Reshaping a minibinder against a RelE/ParE family toxin

A tryptophan sits in a loop at one end of the binding site on this target, a type II toxin-antitoxin system RelE/ParE family toxin from Bacteroidota. Beside it, helices present leucine, isoleucine and phenylalanine side chains among charged residues, and a strand contributes another tryptophan. The binder is a 90-residue minibinder that meets this surface mainly with its first and third helices. Structures and binding outcomes alike come from computation, and nothing here has been measured.

Target sequence: MKSGFNIIWSDEAKNNLLCIIDYFETNWNEKGLRNFFEKFEKTLQLISQNPQIFRLTNKRKNVRKCVFSKQTSIYYKFENNKVYLITLFDNRQNPKRLKILKVK

Starting binder: MRRRRRRFSRRARREFLRLFLALIRLMLMTDDGESPRELKRQYYQEFRNAFREFIYEAGDDLDDDSDDFKELYFLRRMMSFFYDYFFFNN

Co-folded model of the target and the binder:
Amino acid sequence: MKSGFNIIWSDEAKNNLLCIIDYFETNWNEKGLRNFFEKFEKTLQLISQNPQIFRLTNKRKNVRKCVFSKQTSIYYKFENNKVYLITLFDNRQNPKRLKILKVK
Amino acid sequence: MRRRRRRFSRRARREFLRLFLALIRLMLMTDDGESPRELKRQYYQEFRNAFREFIYEAGDDLDDDSDDFKELYFLRRMMSFFYDYFFFNN
Repeated sequence: MKSGFNIIWSDEAKNNLLCIIDYFETNWNEKGLRNFFEKFEKTLQLISQNPQIFRLTNKRKNVRKCVFSKQTSIYYKFENNKVYLITLFDNRQNPKRLKILKVK
Repeated sequence: MRRRRRRFSRRARREFLRLFLALIRLMLMTDDGESPRELKRQYYQEFRNAFREFIYEAGDDLDDDSDDFKELYFLRRMMSFFYDYFFFNN
């Protein structure tokens, strides 16, 4: 891990990641989970090293939004050499994901 | 020595993936007063030991360029990444 801003996880962001993991595991999508984590690692490293790189979505609260994929956005802010992960919004983890499967 | 594809089968990869996900879930759970840092550190060491034993047991059957080898080291790298970001940065 290269040096950069320390990343502080909110409880909401931790729970969001748990839900994303549950989605991939419930759907037996090991390849999707691997691709998610591989991209997630690279994205967090980029934010940690260059937290100003993504645009502000809320100037008053200094919140920035990284569009991680069509399904997932990372909301964060930074100050004092720390990045605060606020929310990992992911459509696949929402309550309707359980209408899923047929299976297997 | 061995039939690499059979020793490090899809079943073995799934079992190690399940262990990885269980450890990630443990690290993501609230640890304020119930899951102290020492428990998370010990469990991480257990993962590393299990990984080392698995590599040793499969050693002659592994090929550094194989998809099986890449998947195994991917899981080790991800565990180390999450351990650093969840345990030492908080």

All substitutions are in the binder. Each variant is built on and compared with the template, meaning the best design so far.

The p.Arg25Lys and p.Met78Gln variant should bind the target more tightly than the starting template. In the first helix, Arg25 touches target Leu18 and forms salt bridges with Asp22 and Glu25. Lysine keeps Leu18 and Glu25, gives up Asp22 and reaches Ile21. In the third helix, Gln78 lies against target Phe37 and Glu41 as methionine does, but its amide also hydrogen-bonds to Glu41. Binder Leu21 trades target Glu25 for Trp28 and Phe37, and binder Arg18 joins it at Trp28. Either substitution could be responsible, and both enter the template.

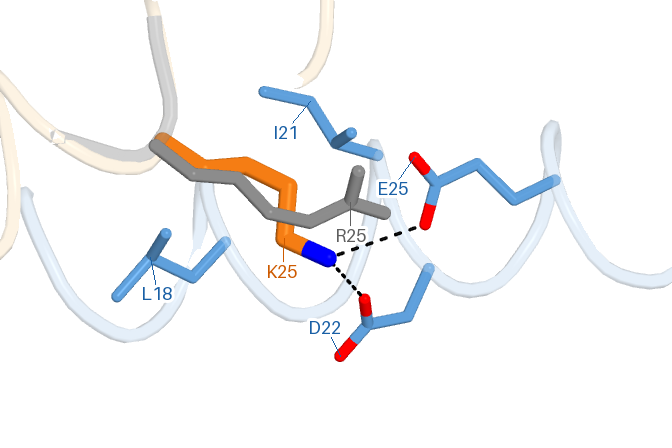
The p.Arg25Lys substitution, with the old side chain gray, the new one orange, and target Leu18, Ile21, Asp22 and Glu25 blue. Each close-up shows one of several predicted models, with close polar atoms joined by dashes; the discussion ignores those that don't recur across predictions.

In this binder, p.Gln78Arg with p.Phe86Glu is predicted to reduce binding. Arg78 forms a salt bridge with target Glu41 but leaves Phe37, and binder Arg77 loses its own bridge to Glu41, so the arginines may be competing for one partner. In the terminal loop, Phe86 rests against target Trp9, whereas glutamate only grazes Asn6 and Ile7. Both changes sacrifice contact with an aromatic ring, and neither is kept.

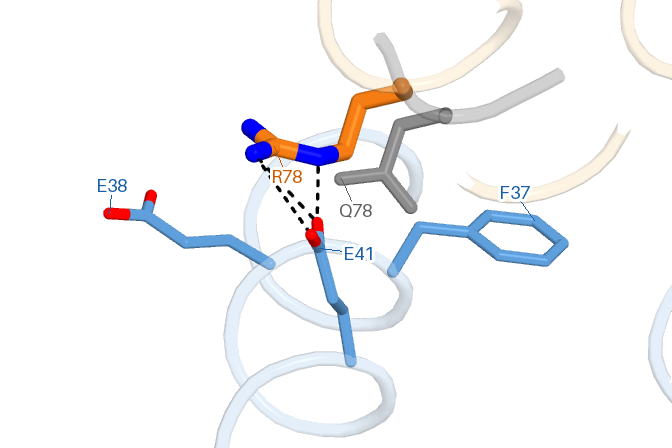
The p.Gln78Arg substitution near target Phe37, Glu38 and Glu41.

With p.Leu21Met and p.Leu28Ser, the binder is expected to underperform the template by a wide margin. In the template, these first-helix leucines cover much of the site: Leu21 meets target Ile21, Trp28, Leu33 and Phe37, while Leu28 meets Lys14, Leu17 and Leu18. The variant cannot be placed reliably on the target, so its contacts are unknown. Flexible methionine and small, polar serine could each weaken the hydrophobic fit. The template stays.

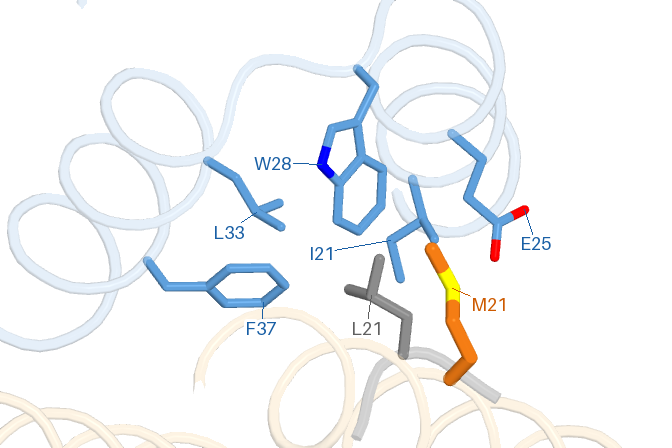
The p.Leu21Met substitution, with the variant overlaid on the earlier design's pose, beside target Ile21, Glu25, Trp28, Leu33 and Phe37.

The p.Leu21Thr variant should bind less tightly than the template. Threonine only brushes target Ile21, Glu25 and Leu33, and misses the Trp28 and Phe37 rings that leucine reaches. Binder Arg14 and Leu17 also lose Trp28, and Arg13 loses its salt bridge to target Glu30. A new hydrogen bond from binder Gln78 to the backbone of target Phe37 apparently cannot compensate. Threonine is probably too short and polar for this spot, and leucine remains.

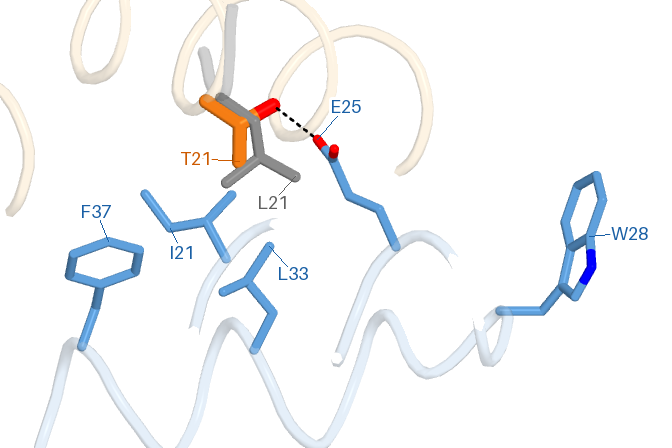
The p.Leu21Thr substitution among target Ile21, Glu25, Trp28, Leu33 and Phe37.

Together, p.Thr30Ile and p.Glu71Ala leave predicted binding about the same. Binder position 30 lies in a loop and has no lasting target contact with either side chain. Glu71, in the third helix, forms a salt bridge with target Arg34, while alanine makes only glancing contact with Glu30 and Arg34. With minor packing gains and losses elsewhere, the result suggests that this bridge is dispensable. The pair is not adopted.

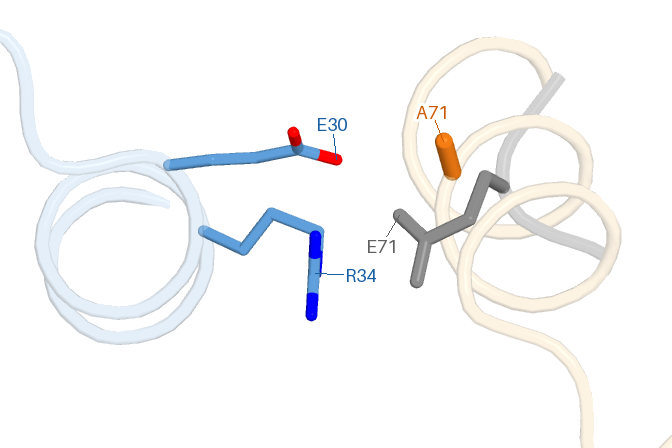
The p.Glu71Ala substitution beside target Glu30 and Arg34.

Carrying p.Arg13His, the binder is modelled to perform like the template. Arg13, in the first helix, forms a salt bridge with target Glu30. Histidine, shorter and mostly uncharged, finds no regular partner. The bridge seems to add little, perhaps because water competes well for charges at the edge of an interface. The template keeps arginine.

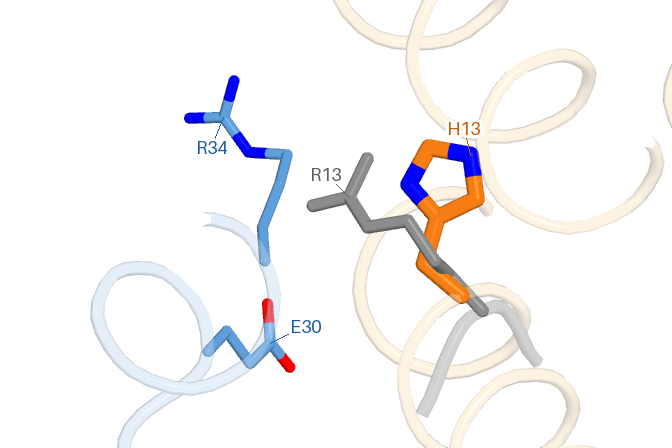
The p.Arg13His substitution near target Glu30 and Arg34.

The p.Tyr85Gln and p.Asn89Thr variant should bind more tightly than the template. At the end of the third helix, Tyr85 leans on target Ile7, Gln45 and Ser48; glutamine exchanges that packing for a hydrogen bond to Trp9. In the tail, Asn89 skims target Asn6, Ile7 and Ile8, and threonine just as lightly skims Ile7, Ile8, Trp9 and Lys14. A smaller polar residue may suit the edge of the strand, although the two effects cannot be separated. Both are carried forward.

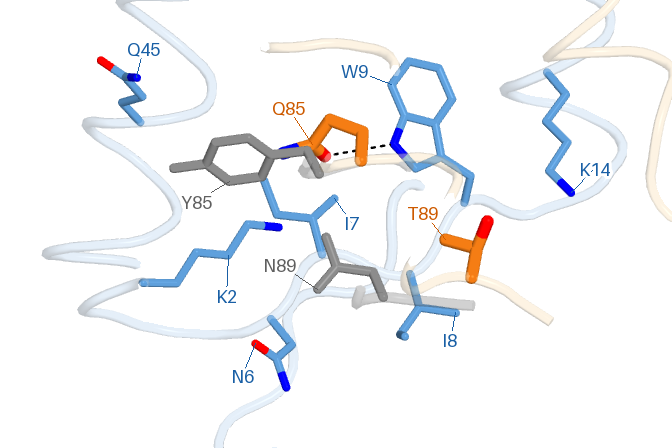
The p.Tyr85Gln and p.Asn89Thr substitutions near target Asn6, Ile7, Ile8, Trp9, Lys14 and Gln45.

In this binder, p.Leu21Tyr lowers predicted binding. Tyrosine lies against target Ile21, Glu25 and Leu33 but lacks leucine's contacts with Trp28 and Phe37. Binder Leu17 also loses Trp28, and binder Lys25 loses Ile21. Since a larger residue misses the same rings as the smaller threonine, shape probably matters more here than bulk. Leucine is retained.

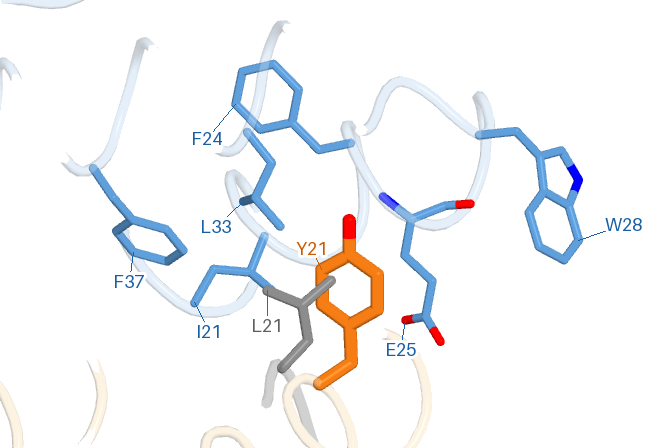
The p.Leu21Tyr substitution among target Ile21, Phe24, Glu25, Trp28, Leu33 and Phe37.

With p.Gln78Leu, the binder is expected to match the template. Leucine preserves glutamine's packing against target Phe37 and Glu41 but cannot make its hydrogen bond. That bond therefore looks optional, or is offset by leucine's greater hydrophobicity. Covering Phe37, which arginine fails to do, may matter more. Glutamine stays.

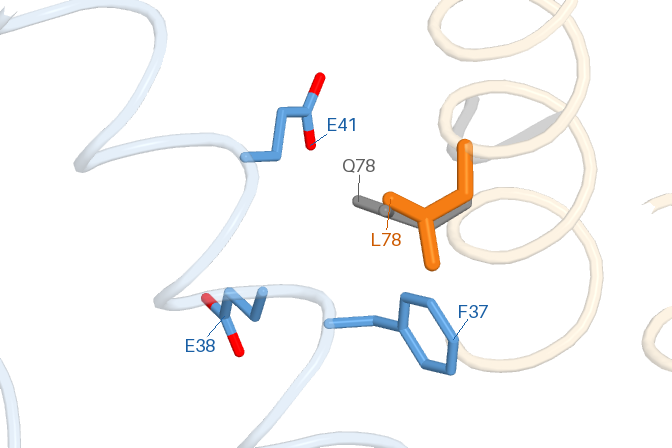
The p.Gln78Leu substitution beside target Phe37, Glu38 and Glu41.

The p.Leu39Arg variant should bind more tightly than the template. Position 39 belongs to the binder's second helix, and neither leucine nor arginine has a persistent contact with the target, so the contacts do not explain the gain. An effect on the binder's own fold or overall charge is possible. Arg39 joins the template.

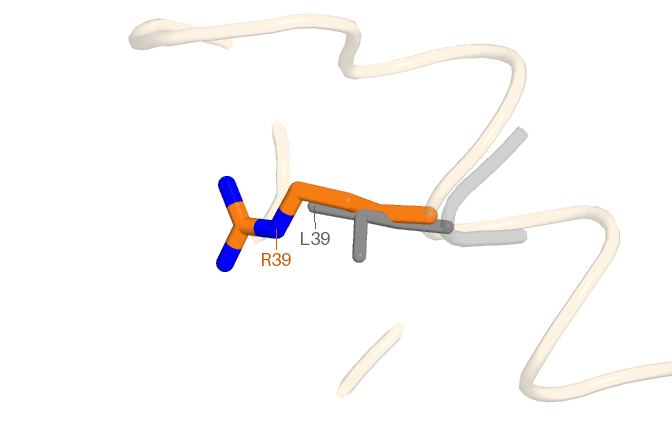
The p.Leu39Arg substitution, with no target residue close enough to be drawn.

Combining p.Asp31Pro with p.Phe86Leu is predicted to reduce binding. Asp31, in the loop after the first helix, forms a salt bridge with target Lys14 while sitting near the like-charged Asp11; proline engages neither. Binder Asp32 takes over the bridge, but binder Lys40 also approaches Lys14, bringing positive charges together. Leu86 keeps phenylalanine's contact with target Trp9 and drops the one with Lys14. Proline may distort the loop, though this pair cannot show which substitution is costly. Neither is kept.

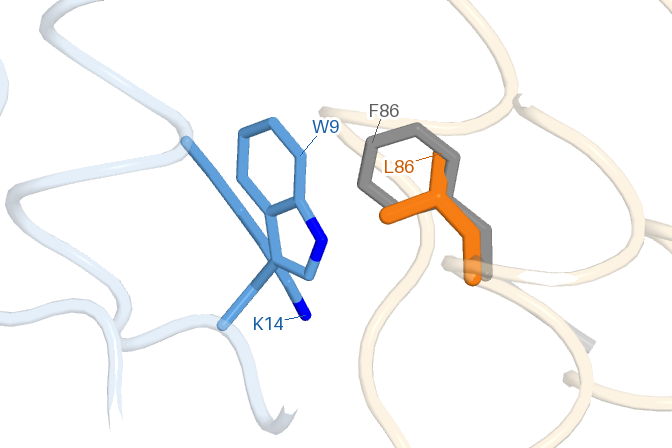
The p.Phe86Leu substitution beside target Trp9 and Lys14.

With p.Leu21Gly, p.Phe74Pro and p.Gln78Lys, the binder is expected to fall far behind the template. No dependable bound arrangement emerges. All three original residues touch target Phe37, and Phe74 also lies along Arg34 and Glu38. Glycine removes a central hydrophobic side chain, proline tends to break helices, and lysine brings a charge beside the ring. Any of these could contribute, and all are discarded.

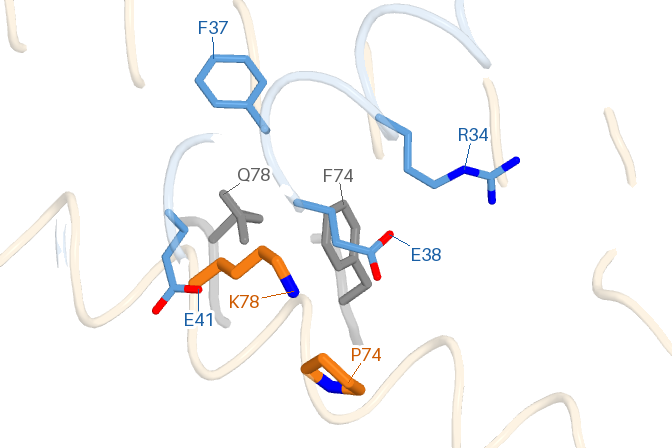
The p.Gln78Lys and p.Phe74Pro substitutions with target Arg34, Phe37, Glu38 and Glu41.

The p.Leu17Ile, p.Ile24Leu and p.Asp60Gly variant should bind more tightly than the template. In the first helix, Ile17 keeps leucine's contacts with target Trp28 and Glu30 and adds Leu33. Leu24 keeps isoleucine's contact with target Ile21 and extends to Phe37. Position 60, in the second helix, stays clear of the target. Moving a side-chain branch plausibly improves the fit without changing hydrophobic character, but no single substitution can take the credit. All three enter the template.

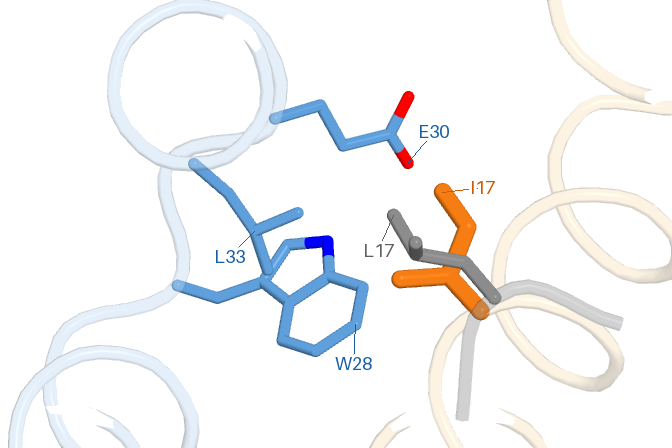
The p.Leu17Ile substitution beside target Trp28, Glu30 and Leu33.

In this binder, p.Met29Arg makes little difference to predicted binding. At the end of the first helix, both residues rest against target Leu18, arginine presumably using the hydrocarbon part of its side chain. The hydrogen bond from binder Gln85 to target Trp9 disappears without evident cost. The template keeps methionine.

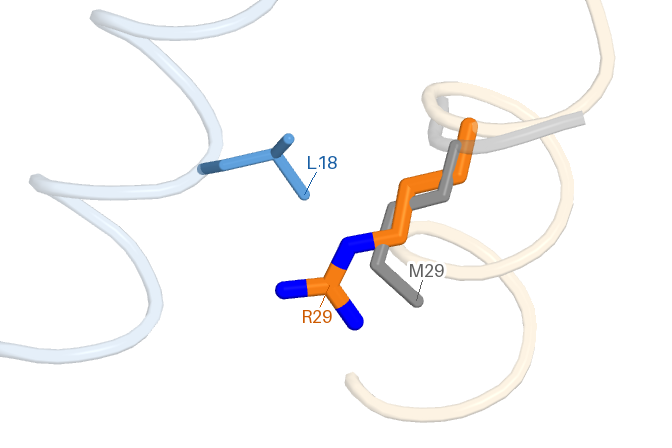
The p.Met29Arg substitution next to target Leu18.

With p.Pro36Gly, p.Leu75Tyr and p.Phe88Arg, the binder is computed to outperform the template. Positions 36, in the second helix, and 88, in the tail, lack lasting target contacts before and after. In the third helix, Tyr75 lightly touches target Glu30, Leu33, Arg34 and Phe37, where leucine has no regular partner. Binder Asp32 replaces Asp31 in the bridge to target Lys14, and Asp31 no longer crowds target Asp11, while binder Gln85 loses its bond to Trp9. Relieved repulsion may help, but the contacts offer no decisive explanation. All three are carried forward.

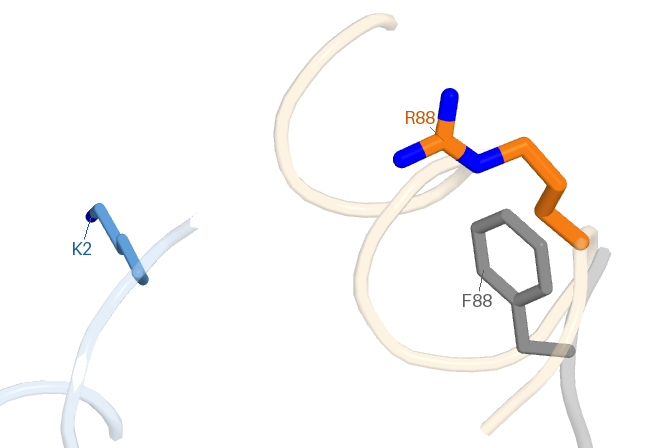
The p.Phe88Arg substitution near target Lys2.

The p.Ser9Thr and p.Leu23Ile variant should bind about as well as the template. Both are conservative changes in the first helix, at positions that do not consistently meet the target. Binder Tyr75 gains a hydrogen bond to the backbone of target Arg34, with no apparent benefit. The template is unchanged.

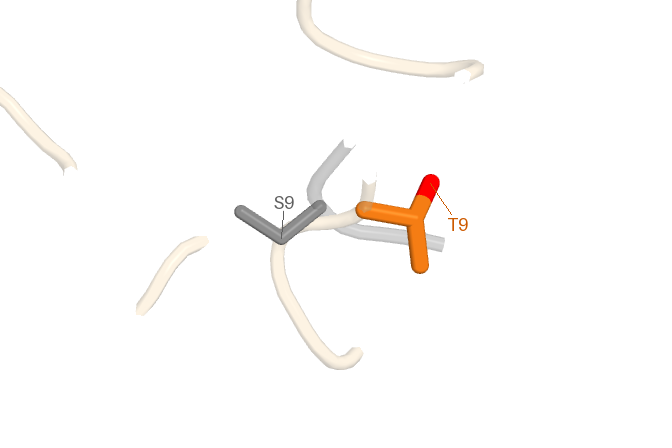
The p.Ser9Thr substitution, with no target residue near enough to show.

In this binder, p.Arg13Lys with p.Phe82Tyr does not appreciably alter predicted binding. Lysine preserves arginine's salt bridge to target Glu30. In the third helix, Phe82 nestles against target Trp9, Leu17, Phe37 and Phe40; tyrosine loses Leu17 but keeps the aromatic partners, which may explain why its hydroxyl is tolerated. Neither is adopted.

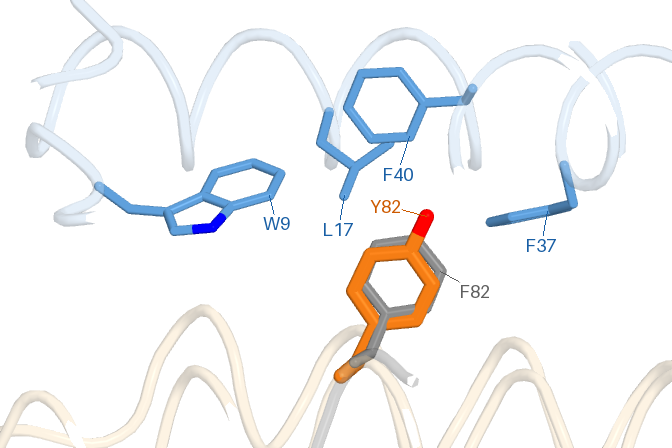
The p.Phe82Tyr substitution among target Trp9, Leu17, Phe37 and Phe40.

Given p.Gln42Ala and p.Phe86Leu, the binder is expected to perform like the template. Position 42, in the second helix, has no sustained target contact either way, and Leu86 touches target Trp9 as phenylalanine does. This makes p.Asp31Pro the likelier cause of the earlier loss alongside p.Phe86Leu, although the template has changed in between. The pair is not kept.

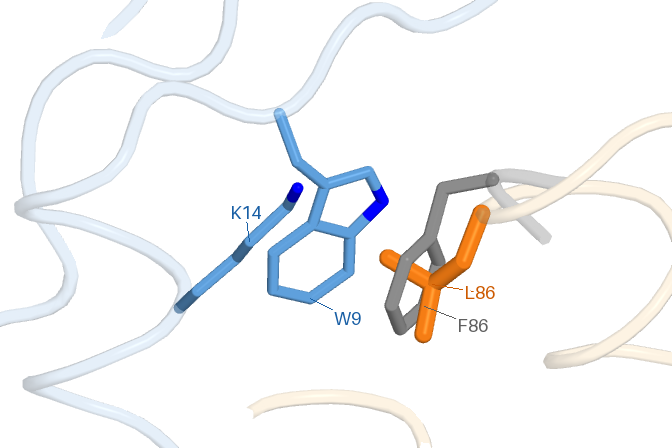
The p.Phe86Leu substitution with target Trp9 and Lys14.

The best design overall is thus the template carrying p.Leu17Ile, p.Ile24Leu, p.Arg25Lys, p.Pro36Gly, p.Leu39Arg, p.Asp60Gly, p.Leu75Tyr, p.Met78Gln, p.Tyr85Gln, p.Phe88Arg and p.Asn89Thr. It is predicted to bind far better than the starting binder, and its interface is modelled with confidence.

Final binder: MRRRRRRFSRRARREFIRLFLALLKLMLMTDDGESGRERKRQYYQEFRNAFREFIYEAGGDLDDDSDDFKELYFYRRQMSFFYDQFFRTN

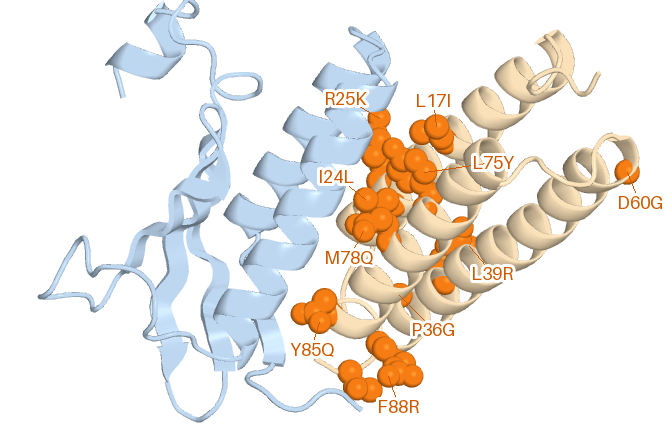
The whole final complex, with the target pale blue, the binder pale orange and side chains that differ from the start as orange spheres.

For this target, the predictions favor close hydrophobic packing across Ile21, Trp28, Leu33 and Phe37. Binder position 21 has the clearest preference, for leucine, and the best design flanks it with Ile17, Phe20 and Leu24, while Leu28 covers target Leu17 and Leu18. On the binder's third helix, aromatic residues at 74, 81 and 82 span the surface from target Arg34 to Leu44. Position 78 accepts glutamine or leucine against target Phe37, and position 86 accepts phenylalanine or leucine against target Trp9.

Around this core, the favored design pairs binder Lys25 with target Asp22 and Glu25, Asp32 with Lys14, and Arg77 with Glu41, while the bridges from binder positions 13 and 71 appear expendable. The predictions argue against threonine or tyrosine at binder position 21. Less certainly, because these changes occur only in combination, they discourage methionine or glycine at 21, serine at 28, proline at 31 or 74, positive charge at 78 and glutamate at 86.